Engineer: The surface this nanobody covers belongs to a DUF5640 domain-containing protein from Planococcaceae, and is largely aromatic side chains and methionines, with charged residues around them.

The target sequence is: MKWMRVLPIVLLTFLLAACGDSQLNLEGEWDANGSDGVAGSFDFKNNDLLTMDFGAMKFSYEWEVKGNQLHIVDKKDGEVKRDYFYEIEQHDKENITLYELDEDGKRVEGATIKLSK

The starting nanobody is: QVQLVESGGGLVQAGASLRLSCAASGSISSSAFLIFGWYRQAPGKQRELVAAIIVRDERTNYADSVKGRFTISRDRAKNMVYLQMNSLKPEDTAVYYCNFRPLFTEDDSDSWGQGTQVTVSS

Analyst: Numbering runs sequentially along each chain, with no antibody scheme. All structures and binding outcomes here are computational estimates, and none has been measured. Each step is compared with the incumbent, the best design so far.

Engineer: The first step pairs S31G in CDR1 with A52L in CDR2. S31 hydrogen-bonds to the target's D36, and A52 grazes its M57. What happens?

Analyst: Predicted affinity decreases, and the variant has no reliable placement on the target. Glycine removes a hydroxyl and loosens the loop, while leucine adds bulk. Either could be responsible.

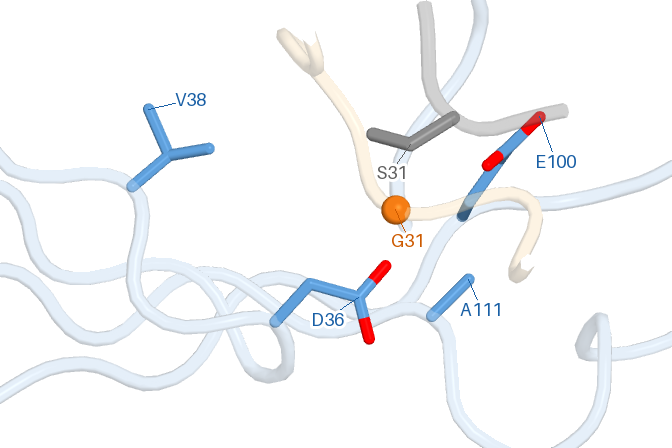
S31G near target D36, V38 and E100, with the old side chain gray, the new one orange and target residues blue. Only one of the repeated predictions is pictured each time, with dashes for its possible hydrogen bonds; the description keeps to bonds found in a majority of the models.

Engineer: What about A32M with F100Q? The binder's A32 rests on target Y84, and its F100, in CDR3, brushes target D36.

Analyst: This is expected to be a weaker binder, and its pose is uncertain. Methionine may not fit where alanine does, or the phenylalanine may be needed to support CDR3.

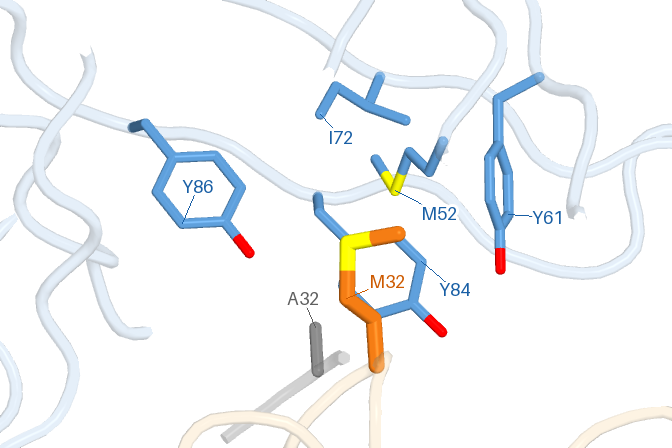
A32M with target Y61, Y84 and Y86.

Engineer: Next come F33Q and I35L, both in CDR1. F33 sits among target M52, Y61, I72, Y84 and Y86, while I35 leans on target F54.

Analyst: The predicted effect is negative, with no dependable pose. A polar amide seems a poor substitute for a ring in that hydrophobic pocket, although leucine's different branching could also contribute.

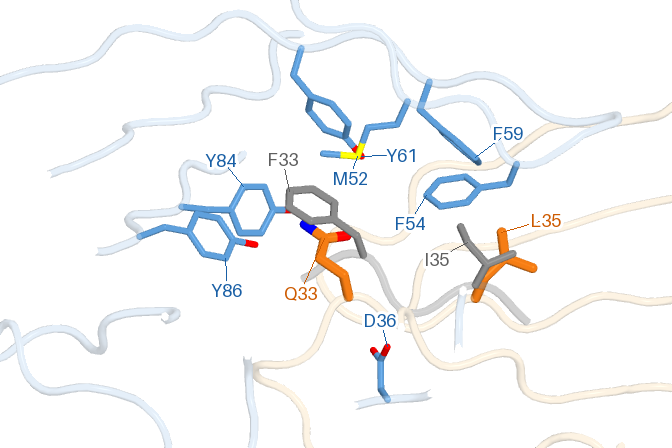
F33Q and I35L with target M52, F54, Y61 and Y84.

Engineer: And S29Y with T60Y? S29 hydrogen-bonds to target D36, and the binder's T60 only skims target F59.

Analyst: The variant is less likely to bind, by the model, which cannot place it with confidence. Either large ring might crowd a spot that suits a small polar residue.

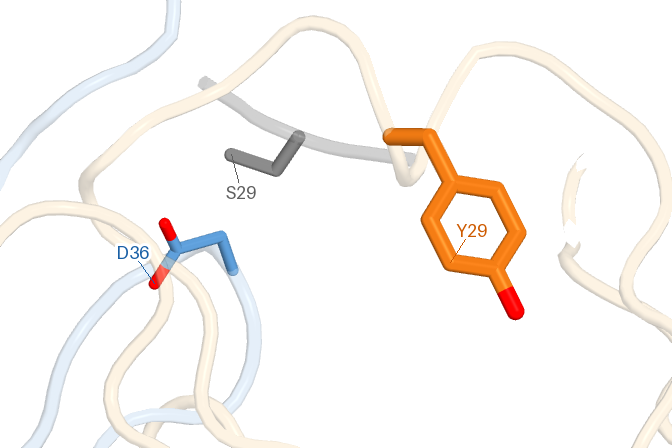
S29Y near target D36, with the variant laid onto the earlier design's pose.

Engineer: Suppose F33V changes the pocket residue, and L103N replaces a CDR3 leucine that lies against target A39?

Analyst: The pair is predicted to weaken binding, and no clear pose emerges. Valine is hydrophobic but probably too short to fill the pocket. Asparagine also gives up nonpolar surface, so the cause stays open.

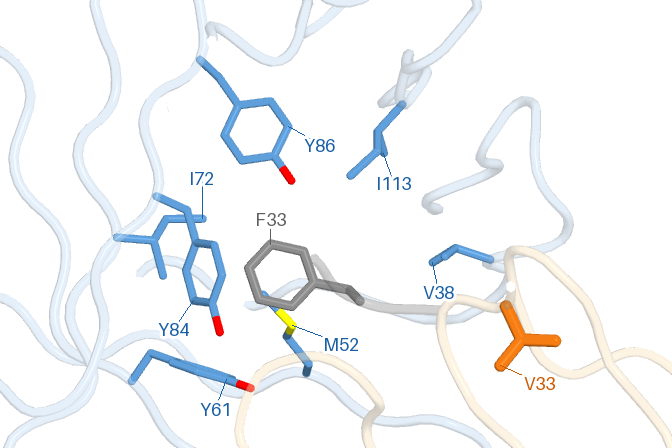
V33 from F33V among target M52, Y61, I72 and Y86, with the variant laid onto the earlier design's pose.

Engineer: How do R59S and R101L fare? The binder's R59 lies along target F59, Y61 and D74 and hydrogen-bonds to the backbone of target S60. R101 touches target G37.

Analyst: Predicted affinity decreases, and the docking is unresolved. Two long, positive side chains go at once, and their effects cannot be separated.

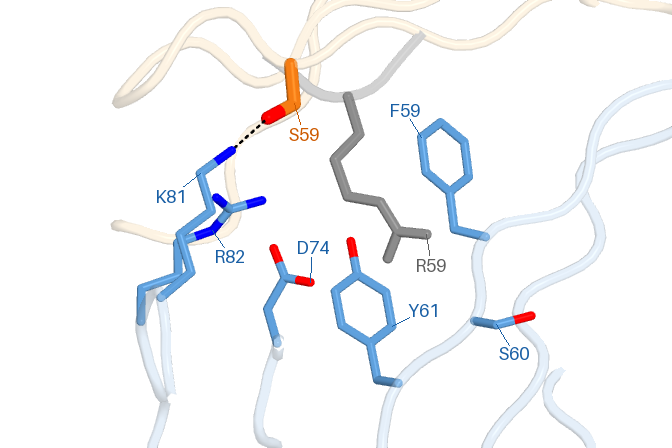
R59S with target F59, S60, Y61 and D74.

Engineer: What does I35T do alone, at the contact with target F54?

Analyst: It is expected to give a weaker binder, without a trustworthy pose. Threonine keeps isoleucine's branching but is smaller and polar, which suggests that this position needs hydrophobic bulk against the target's aromatic face.

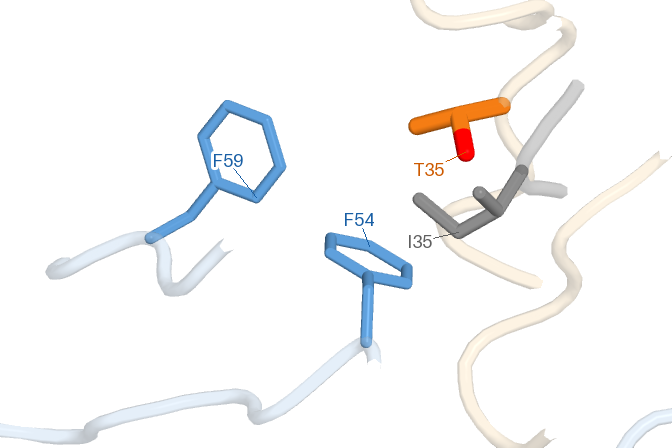
I35T beside target F54 and F59.

Engineer: Now I35P and R59I change two of those same contacts, at target F54 and around target F59.

Analyst: The predicted effect is negative, and the binding mode is undetermined. Proline could distort the strand leaving CDR1, and isoleucine's side chain cannot hydrogen-bond. Either might account for it.

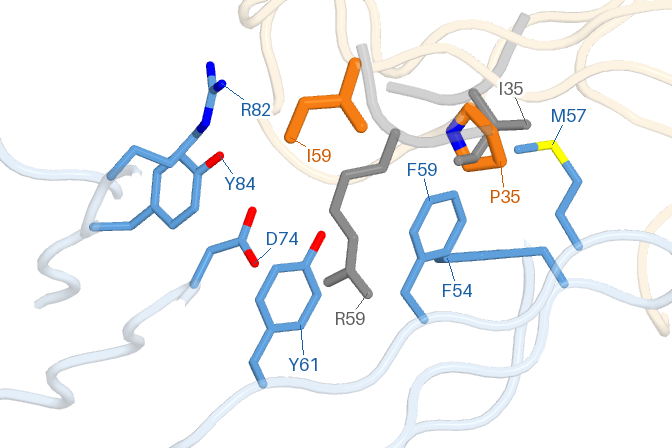
R59I and I35P with target F54, F59, Y61 and D74.

Engineer: What of R59N with E106D? R59 has its contacts with target F59, S60, Y61 and D74, while E106 in CDR3 has no lasting contact.

Analyst: Predicted affinity increases, and both replacements enter the incumbent. N59 keeps only the packing on target F59, and D106 stays clear of the target. A compact amide may fit this edge more easily than arginine, but the contacts do not explain the gain, and neither replacement is isolated.

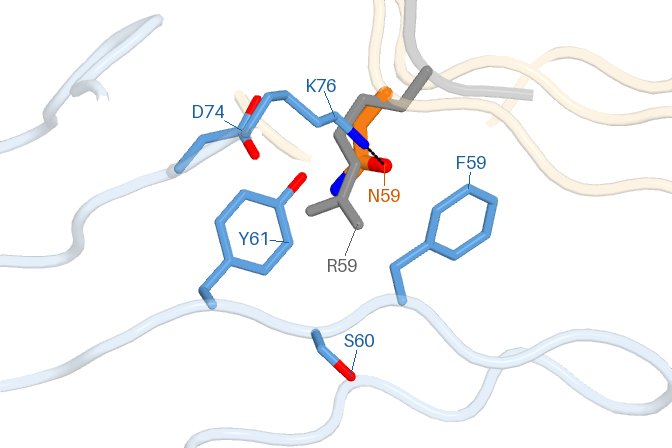
R59N with target F59, S60, Y61 and D74.

Engineer: From that incumbent, take F33H and N59H. F33's pocket now includes target I113, and N59 rests on target F59.

Analyst: This is expected to be a much weaker binder, with no settled pose. Histidine keeps a ring at binder position 33, but a smaller, more polar one that probably suits the pocket poorly. The second histidine may share the blame.

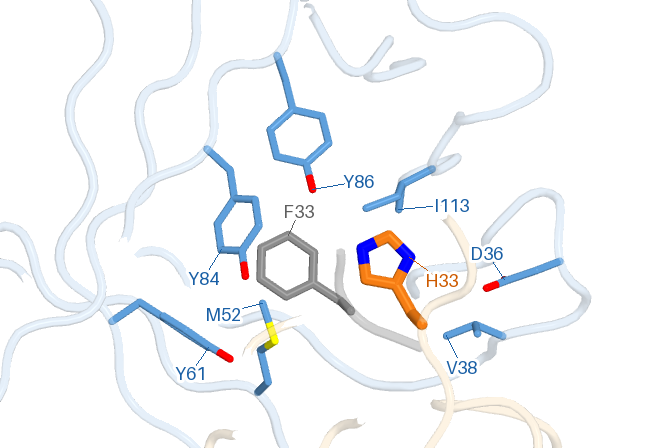
F33H with target M52, Y61, Y86 and I113.

Engineer: And A32F with I54N? A32 meets target Y84, and the binder's I54, in CDR2, packs against target F59.

Analyst: Predicted affinity decreases sharply, and the model finds no convincing arrangement. Phenylalanine may crowd the target's tyrosine, while asparagine puts a polar group into a hydrophobic contact.

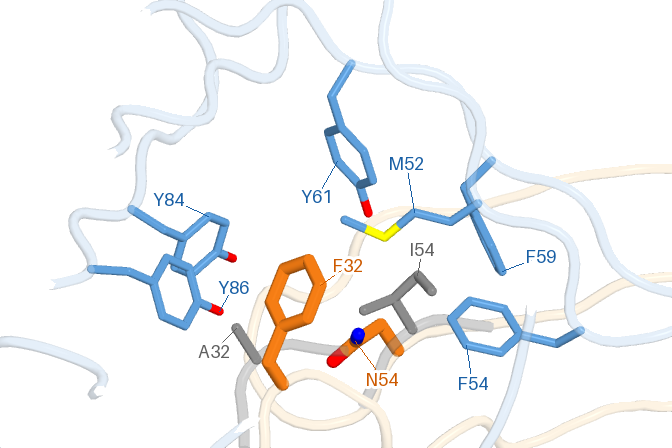
A32F and I54N with target F59, Y61 and Y84.

Engineer: S31G returns, this time with I54L. The old residues touch target D36 and F59, respectively.

Analyst: The variant is far less likely to bind, by the model, and its placement is unreliable. Both pairs containing S31G lose, which casts suspicion on glycine without isolating it. Leucine also moves the branch point, which may matter against a flat ring.

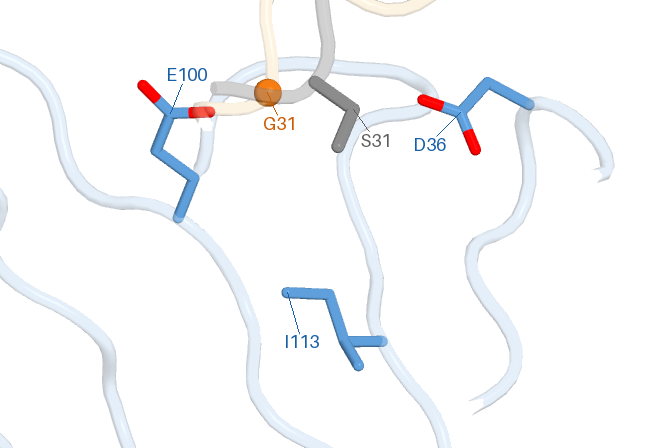
S31G with target D36, E100 and I113.

Engineer: What about A52W and P102I? A52 lightly touches target M57 and F59, and P102 in CDR3 just reaches target F54.

Analyst: The predicted effect is strongly negative, leaving the pose in doubt. Slight contact need not mean room for tryptophan, and losing proline may change the shape of CDR3.

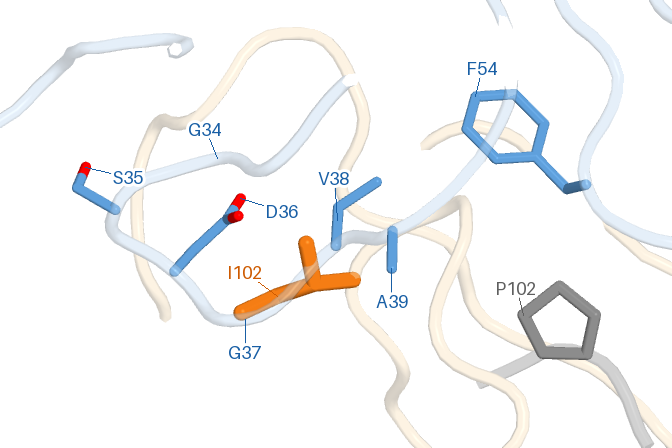
P102I near target V38, A39 and F54, with the variant laid onto the earlier design's pose.

Engineer: Then F33T in the hydrophobic pocket, with F104I at a CDR3 residue that makes no consistent target contact?

Analyst: They are predicted to weaken binding greatly, and no firm pose results. Every replacement of F33 so far is smaller or more polar and belongs to a losing pair. That fits a need for the full ring, though F104 may matter too.

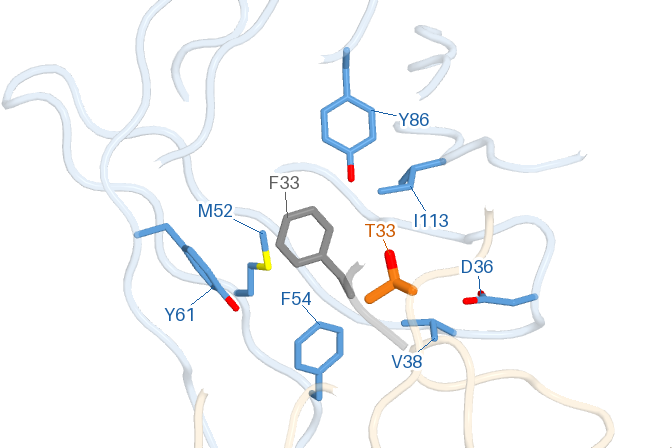
F33T with target M52, Y61, Y86 and I113, with the variant laid onto the earlier design's pose.

Engineer: D57Y comes alone. This CDR2 aspartate hydrogen-bonds to target Y61 and Y84, but sits near the like-charged target D74.

Analyst: Predicted affinity decreases steeply, with no credible pose. The small carboxylate's hydrogen bonds to both tyrosines probably outweigh any repulsion, and a bulky ring is unlikely to reproduce their geometry.

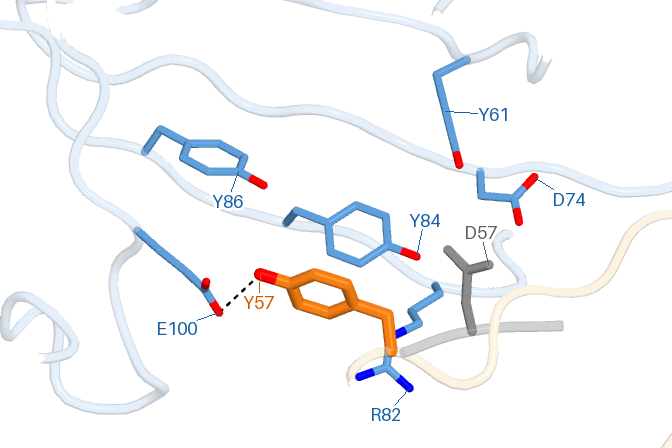
D57Y with target Y61, D74 and Y84.

Engineer: And its neighbor, R56D? R56 forms a salt bridge with target E100 and a backbone hydrogen bond to target R82.

Analyst: This is expected to be a much stronger binder, and it becomes the incumbent. The pose shifts, with D56 only grazing R82. The binder's A32 gains a backbone hydrogen bond to target E100, and I35 and A52 pack on target M57, while S31 loses its packing on target D36. Removing arginine may free E100 for CDR1 and ease repulsion from R82. The gain seems to come from reseating the binder, since aspartate itself touches so little.

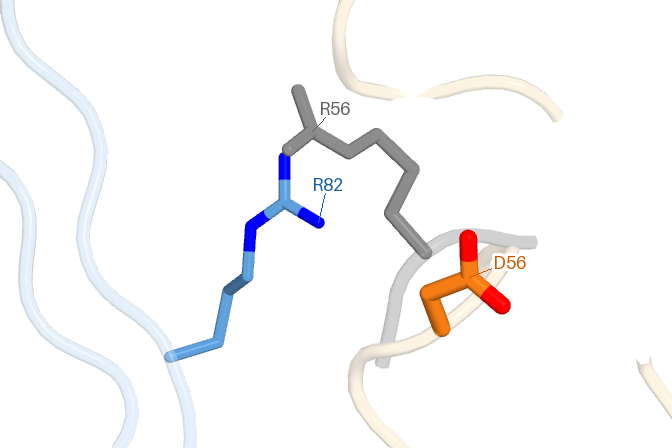
R56D beside target R82, with the old binder laid onto the new pose.

Engineer: With D56 in place, what do A52T and I54V do? A52 now packs on target M57, and I54 on target F59.

Analyst: They are predicted to strengthen binding, and both are carried forward. Each keeps its partner. The binder's F104 gains a backbone hydrogen bond to target S35, while its L49 leaves target M57 and its L103 leaves target F54. Slightly more bulk at one position and less at the other may improve the fit, but neither can take sole credit.

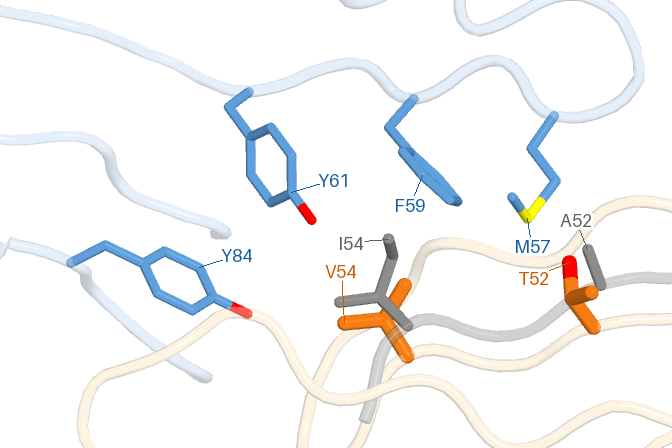
I54V and A52T with target M57, F59 and Y61.

Engineer: What about S30V with the reversal T52A? S30 in CDR1 makes a backbone hydrogen bond to target R82, and T52 lies against target M57.

Analyst: The predicted effect is strongly negative. V30 loses that bond and scarcely reaches R82. A52 still packs on M57, and the binder's L49 and D57 pick up contacts with target M57 and R82, respectively. Valine may disturb the loop's backbone, and alanine is tolerated in earlier incumbents, so S30V is the likelier cause, though unproven.

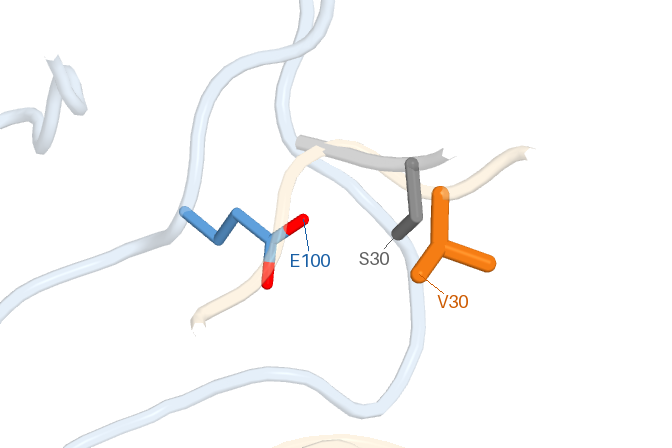
S30V with target E100.

Engineer: Which design comes out best overall?

Analyst: The incumbent carrying A52T, I54V, R56D, R59N and E106D. It is expected to be a much stronger binder than the start, and its interface is modelled with confidence.

Its sequence is: QVQLVESGGGLVQAGASLRLSCAASGSISSSAFLIFGWYRQAPGKQRELVATIVVDDENTNYADSVKGRFTISRDRAKNMVYLQMNSLKPEDTAVYYCNFRPLFTDDDSDSWGQGTQVTVSS

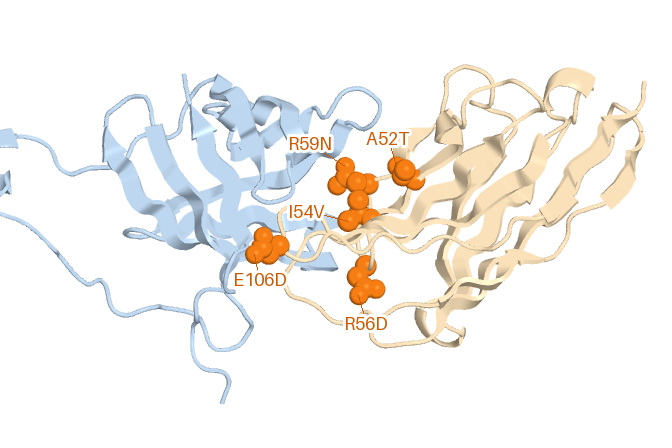
The whole final complex, with the target pale blue, the binder pale orange and the side chains that differ from the start as orange spheres.

Engineer: So what does this target want from a binder?

Analyst: The predictions favor aromatic anchors with compact residues between them. The binder's F33 fills the pocket of target M52, Y61, I72, Y84 and Y86. Its F104, initially without steady contact, ends up against target G34, V38, F42, F54 and I113. Between these, hydrophobic I35 and V54 cover target F59, and the small T52 meets target M57.

Polar contacts line the edges. In CDR1, the small S30, S31 and A32 hydrogen-bond to target R82 and E100. In CDR2, D57 engages target Y61 and Y84, and the amides N59 and N61 hold the target's backbone at S60 and K58. At binder position 56, aspartate is favored over arginine despite the lost salt bridge.

The clearest things to avoid, from single replacements, are a smaller polar residue at binder position 35 and a bulky ring at 57. Paired replacements also argue, less directly, against shrinking F33 or making it polar, adding large side chains at 32 or 52, and putting valine at 30 or glycine at 31.